# Nanobody design against a Flavobacterium ParE toxin

The target was the ParE toxin of the parDE type II toxin-antitoxin system from Flavobacterium.

Target sequence: MKYEIIYLPLVYEDIKETNDFYNSRVKGLGKEFVASVKHEFKTILQNTLLFEIKYKNTRIAYTKRFPFGIHFEIQENTNRIVVKGVYHTSRNSEIWYER

Starting nanobody, numbered sequentially rather than by an antibody scheme: QVQLVESGGGLVQAGGSLRLSCAVSGRPVDRYSIGWFRQAPGKEREFVAGINGFLGDTYVADSAKGRFTISRDNAKNSVYLQMDSLKPEDTALYYCAATRYWLSPGLFRPEEFDYWGQGTQVTVSS

All structures and binding outcomes described here were predicted by computation, and none was measured in an experiment.

## The E4 strand and the Y12 helix

The first variant changed G to M at position 106 of the binder, and predicted binding was far weaker. This CDR3 glycine had only grazed the target's E4, and with methionine the complex could not be modelled reliably. The loop may have needed glycine's backbone freedom, or lacked room for a long side chain.

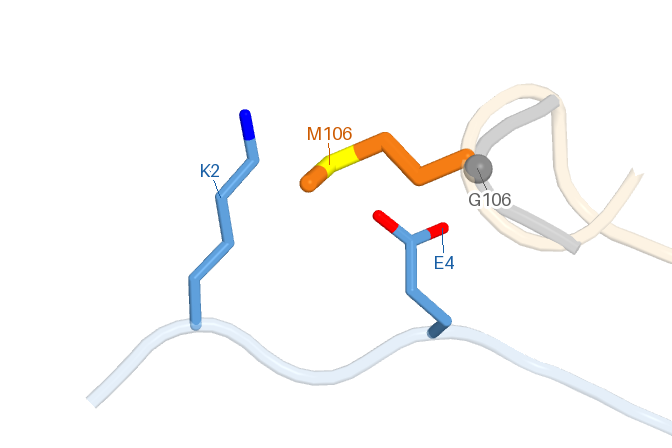
G to M at position 106, with the old side chain in gray, the new one in orange and the target's K2 and E4 in blue. Each close-up shows one of several predicted models, with close polar atoms joined by dashes; the discussion ignores those that don't recur across predictions.

F to T at position 54, in CDR2, ranked far worse. The phenylalanine had lain against Y12, I15, K16 and N19 along one face of a target helix. No dependable pose emerged for threonine, which was probably too small and polar to cover that surface.

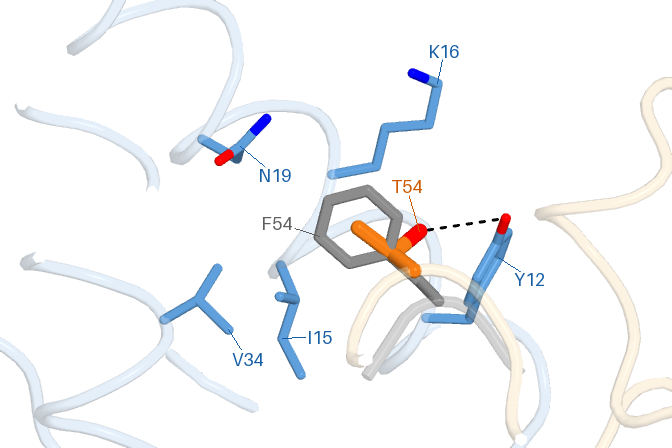
F to T at position 54, with the target's Y12, I15, K16, N19 and V34.

With F to E at position 54, the predicted effect was also strongly negative, and the binder's placement was uncertain. Glutamate could in principle pair with the target's K16, but it offered no ring to set against Y12 and I15. Both replacements suggested that broad nonpolar coverage mattered here.

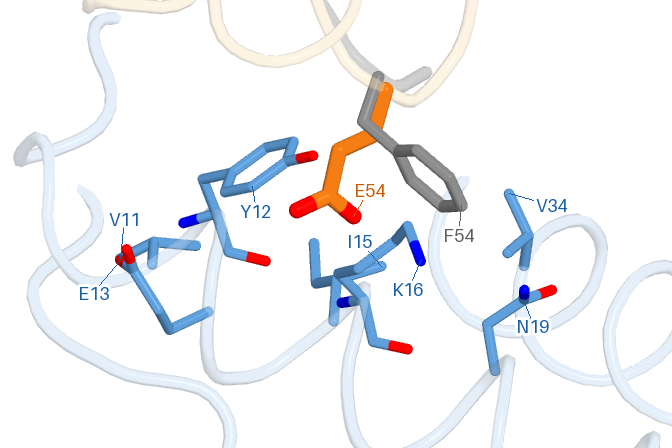
F to E at position 54, overlaid on the earlier pose, with target residues including Y12, I15, K16 and N19.

## CDR3 beside P9, R80 and E4

Changing Y to K at position 101 made predicted binding much weaker. The tyrosine had rested on the target's I6, L8 and P9, a nonpolar patch where a strand leads into the helix. Lysine, flexible and charged at its tip, was probably a poor substitute for a flat ring, and it gave no reliable complex.

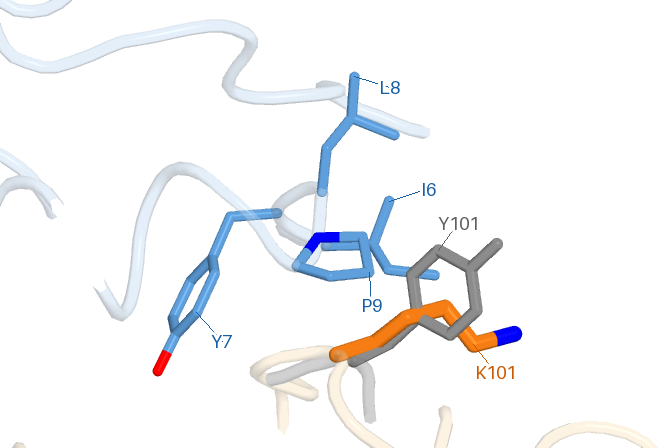
Y to K at position 101, with the target's I6, Y7, L8 and P9.

R to Y at position 109 had a large negative predicted effect. The arginine had sat near the target's R80, so replacing it removed a pairing of like charges, yet the variant had no well-defined pose. The contacts did not explain this, and the starting nanobody remained the working design.

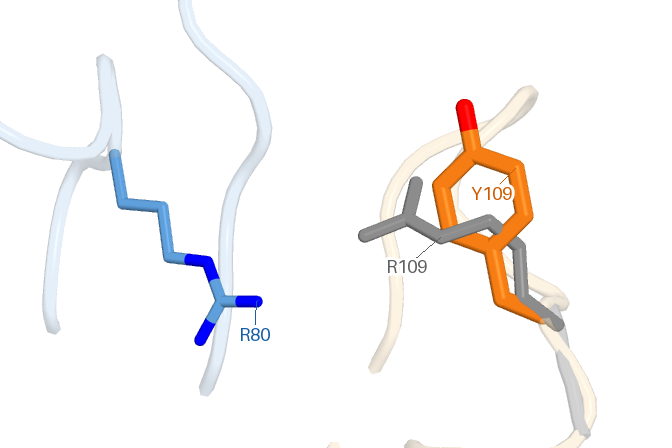
R to Y at position 109, overlaid on the earlier pose, with the target's R80.

The variant with R to E at position 100 ranked far better and became the working design. Both side chains lay against the target's P9, so the direct contact did not account for the gain. Reversing the charge may have improved longer-range electrostatics or the way CDR3 held its shape.

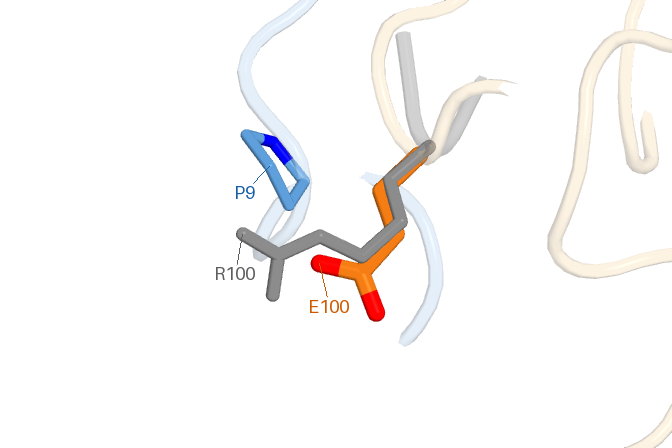
R to E at position 100, with the target's P9.

Predicted binding was much weaker after L to G at position 107. Leucine had pressed against the target's E4, which glycine scarcely reached. The binder's L103 and S104 also lost their packing on the target's I6 and I5, suggesting that leucine helped seat the loop along this strand. A new salt bridge from binder R109 to target E4, and added packing of binder D30 on target Y12, did not compensate.

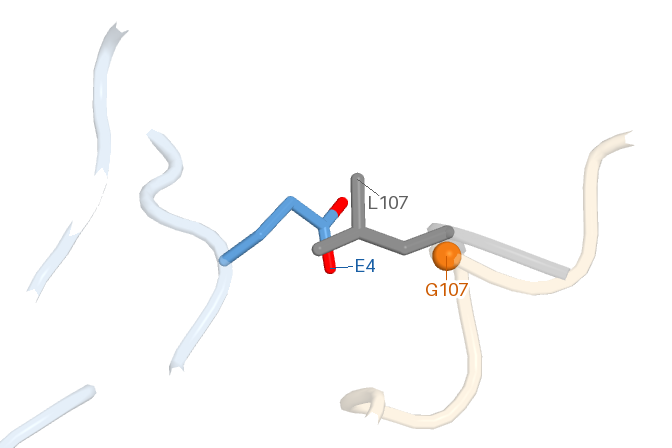
L to G at position 107, with the old binder overlaid on the new pose and the target's E4 shown.

Y to V at position 101 ranked worse than the working design. Valine kept the contact with the target's I6 but lost L8 and P9, although the binder's D30 gained packing on target Y12. Valine suited the patch's nonpolar character but seemed too short to span it.

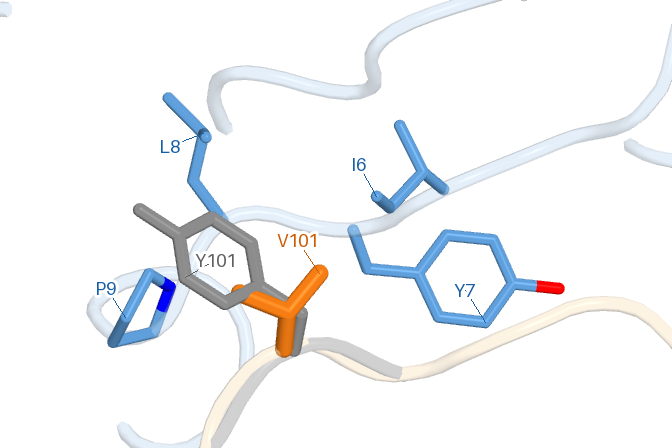
Y to V at position 101, with the target's I6, Y7, L8 and P9.

## Around Y7 and within CDR3

For N to D at position 52, the predicted effect was strongly negative. This CDR2 asparagine had only brushed the target's Y7, yet the similarly sized aspartate left no trustworthy pose. So light a contact explained little. The new charge, or the loss of the amide's hydrogen-bond donor, may have unsettled the loop.

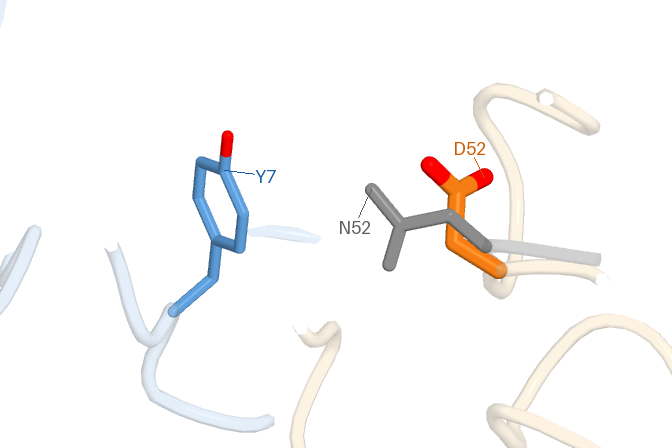
N to D at position 52, with the target's Y7.

W to N at position 102 weakened predicted binding. In the working design, tryptophan made a backbone-to-backbone hydrogen bond with the target's Y7 and covered Y7, V11 and Y12. Asparagine kept the bond and the packing on Y7 but no longer reached V11 or Y12. The large ring's contribution therefore appeared to lie in bridging from strand to helix.

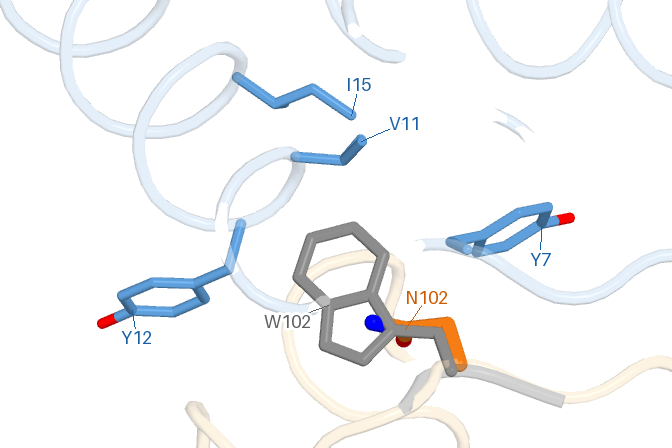
W to N at position 102, with the target's Y7, V11, Y12 and I15.

F to Y at position 108 strengthened predicted binding, and it was carried into the working design alongside E100. Neither ring made a lasting contact with the target, but the binder's neighboring L107 gained packing on target I6. The added hydroxyl may have acted indirectly, by adjusting how CDR3 sat.

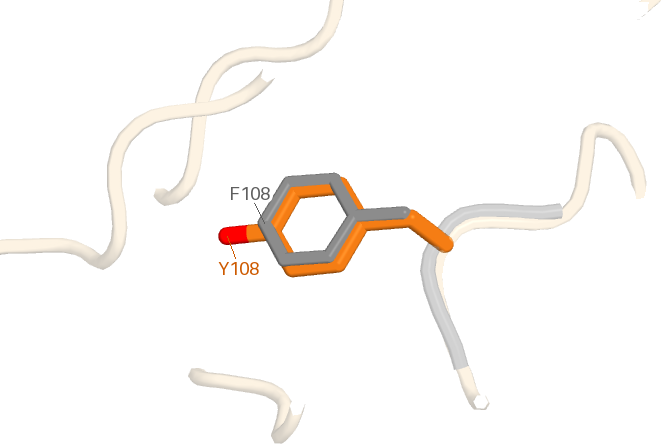
F to Y at position 108, with no target residue near enough to be shown.

## CDR1 and CDR3 along the stretch from I6 to E13

D to I at position 30, in CDR1, ranked far worse. Aspartate had formed a hydrogen bond with the target's Y12. Isoleucine's side chain cannot make one, and the variant could not be placed with confidence, suggesting that this spot called for a polar partner.

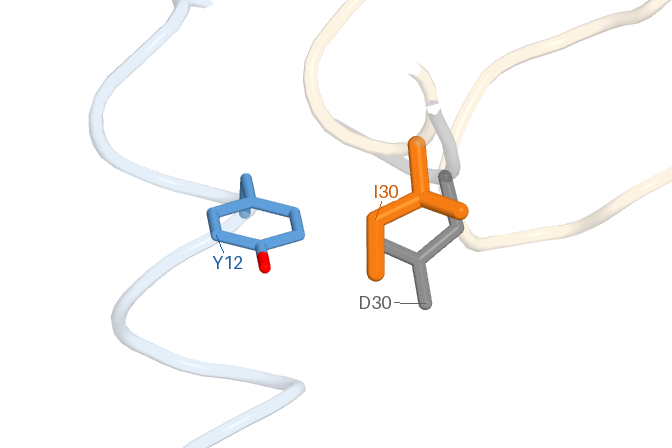
D to I at position 30, with the target's Y12.

Y to L at position 101 had a strongly negative predicted effect. Like valine, leucine retained the target's I6 but lost L8 and P9. The binder's G106 also lost a backbone hydrogen bond to target E4, while binder D57 gained packing on target K38. Since leucine is larger than valine and still missed these residues, the ring's flat shape and reach probably mattered more than hydrophobicity alone.

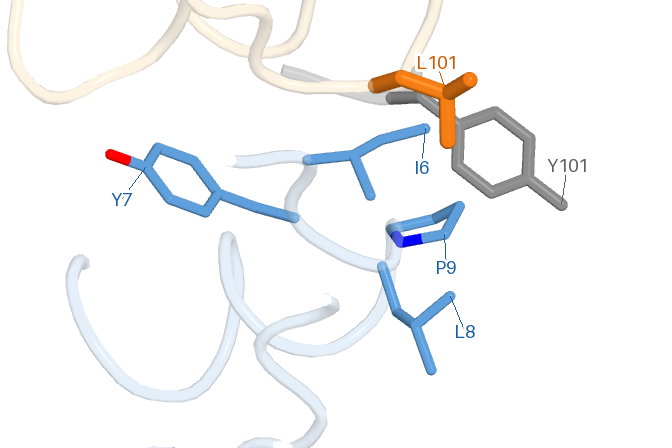
Y to L at position 101, with the target's I6, Y7, L8 and P9.

Predicted binding was weaker with D to T at position 30. Threonine hardly met the target's Y12, and the hydrogen bond disappeared despite its hydroxyl. Together with the isoleucine result, this suggested that the position needed the reach or charge of aspartate's carboxylate.

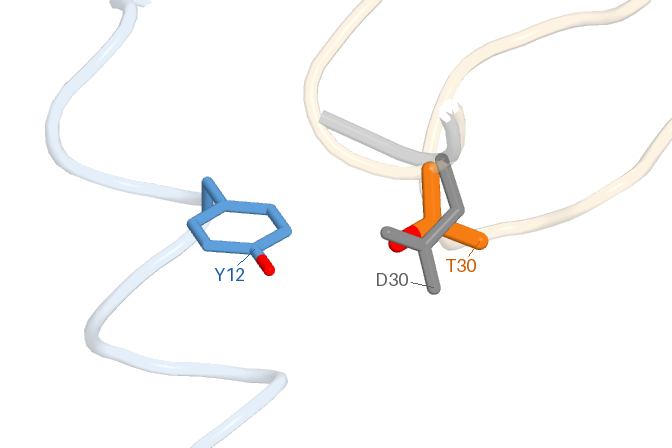
D to T at position 30, with the target's Y12.

Changing R to H at position 31 made the design rank much worse. Arginine had lain against the target's Y12 and formed a salt bridge with E13. Histidine, shorter and mostly uncharged at neutral pH, preserved only the packing, which pointed to the lost salt bridge as the likely cost.

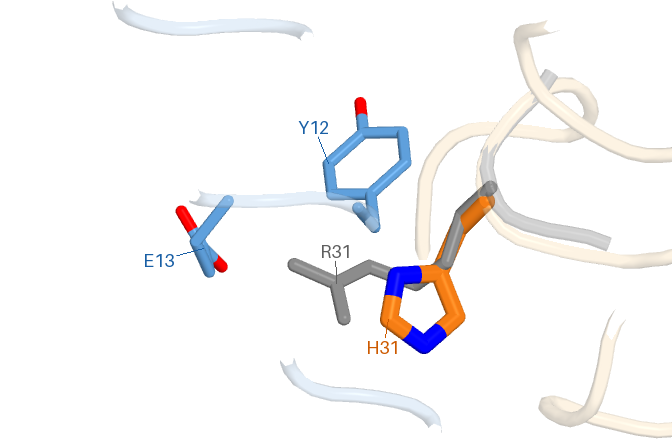
R to H at position 31, with the target's Y12 and E13.

## The K38 helix and the I6 to P9 patch

L to I at position 55, in CDR2, gave far weaker predicted binding. Leucine had nestled against the target's Y7, K38 and F41, with a backbone hydrogen bond to K38. Isoleucine still touched K38 and F41 and picked up I15 and V34, but lost Y7 and the hydrogen bond. The binder's L107 also came away from target I6. Branching closer to the backbone may have shifted the fit.

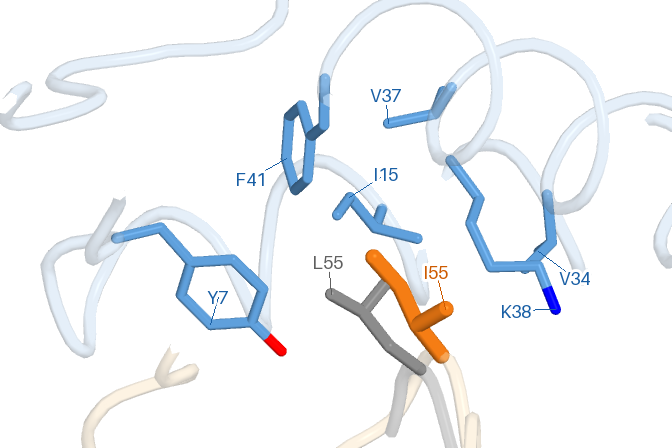
L to I at position 55, with the target's Y7, I15, V34, V37, K38 and F41.

The predicted effect of L to A at position 55 was likewise large and negative, with no convincing pose. A methyl group probably could not fill the space among the target's Y7, K38 and F41. The two variants implied that both leucine's size and its shape counted.

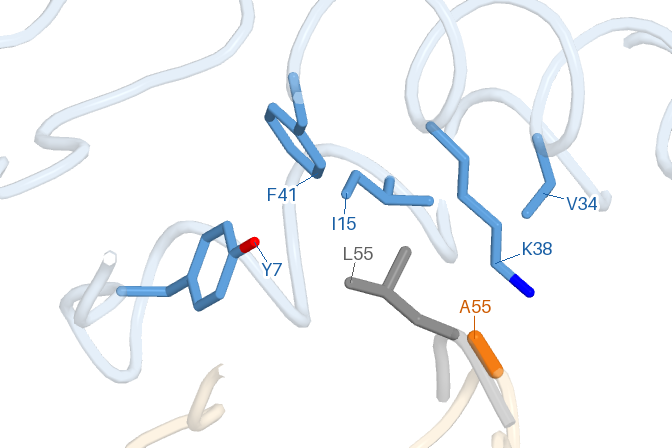
L to A at position 55, with the target's Y7, I15, V34, K38 and F41.

Y to D at position 101 ranked far worse and yielded no reliable complex. A short, charged side chain was presumably ill suited to the target's nonpolar I6, L8 and P9. Both charged replacements at this position left the pose uncertain, whereas both aliphatic ones kept only part of tyrosine's contact.

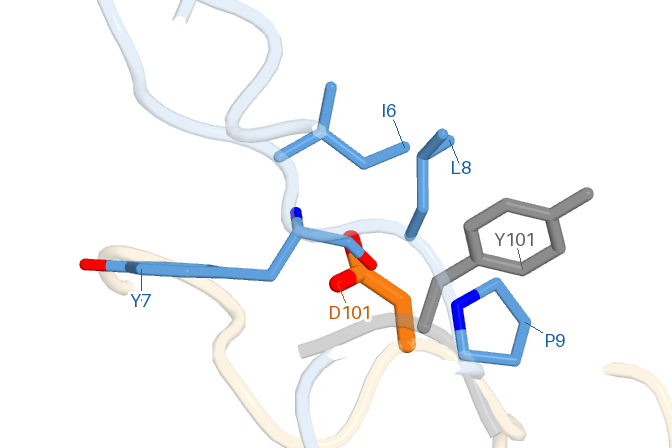
Y to D at position 101, overlaid on the earlier pose, with the target's I6, Y7, L8 and P9.

## What the predictions favored on this surface

The best design combined R to E at position 100 with F to Y at position 108. It ranked far better than the starting nanobody, and its interface was modelled with confidence.

Final sequence: QVQLVESGGGLVQAGGSLRLSCAVSGRPVDRYSIGWFRQAPGKEREFVAGINGFLGDTYVADSAKGRFTISRDNAKNSVYLQMDSLKPEDTALYYCAATEYWLSPGLYRPEEFDYWGQGTQVTVSS

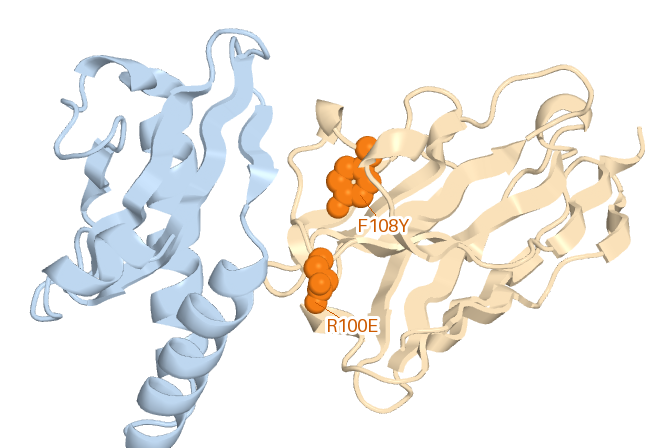
The final complex, with the target in pale blue, the binder in pale orange and the side chains that differ from the start as orange spheres.

The predictions favored a CDR3 lying along the target's E4 to Y7 strand, held by backbone hydrogen bonds from binder W102, S104 and G106. Broad aromatic side chains suited the adjoining surfaces: binder Y101 on target I6, L8 and P9, W102 between the strand and the helix, and F54 along that helix. Leucine was preferred at binder position 55, against target Y7, K38 and F41, and at 107, against E4 and I6.

Among polar contacts, the predictions favored binder D30 bonding to target Y12 and binder R31 pairing with target E13. Salt bridges from binder D57 to target K38 and from binder E112 to target R80 were also present, though neither binder position was varied. E100 and Y108 were favored without making new contacts of their own.

The predictions argued against smaller or charged replacements for the contacting rings, and against assuming that similar residues were interchangeable, as with isoleucine at binder position 55 or aspartate at 52. They also favored keeping the binder's G106 and R109, even though the first seemed a marginal contact at the start and the second sat beside a like charge.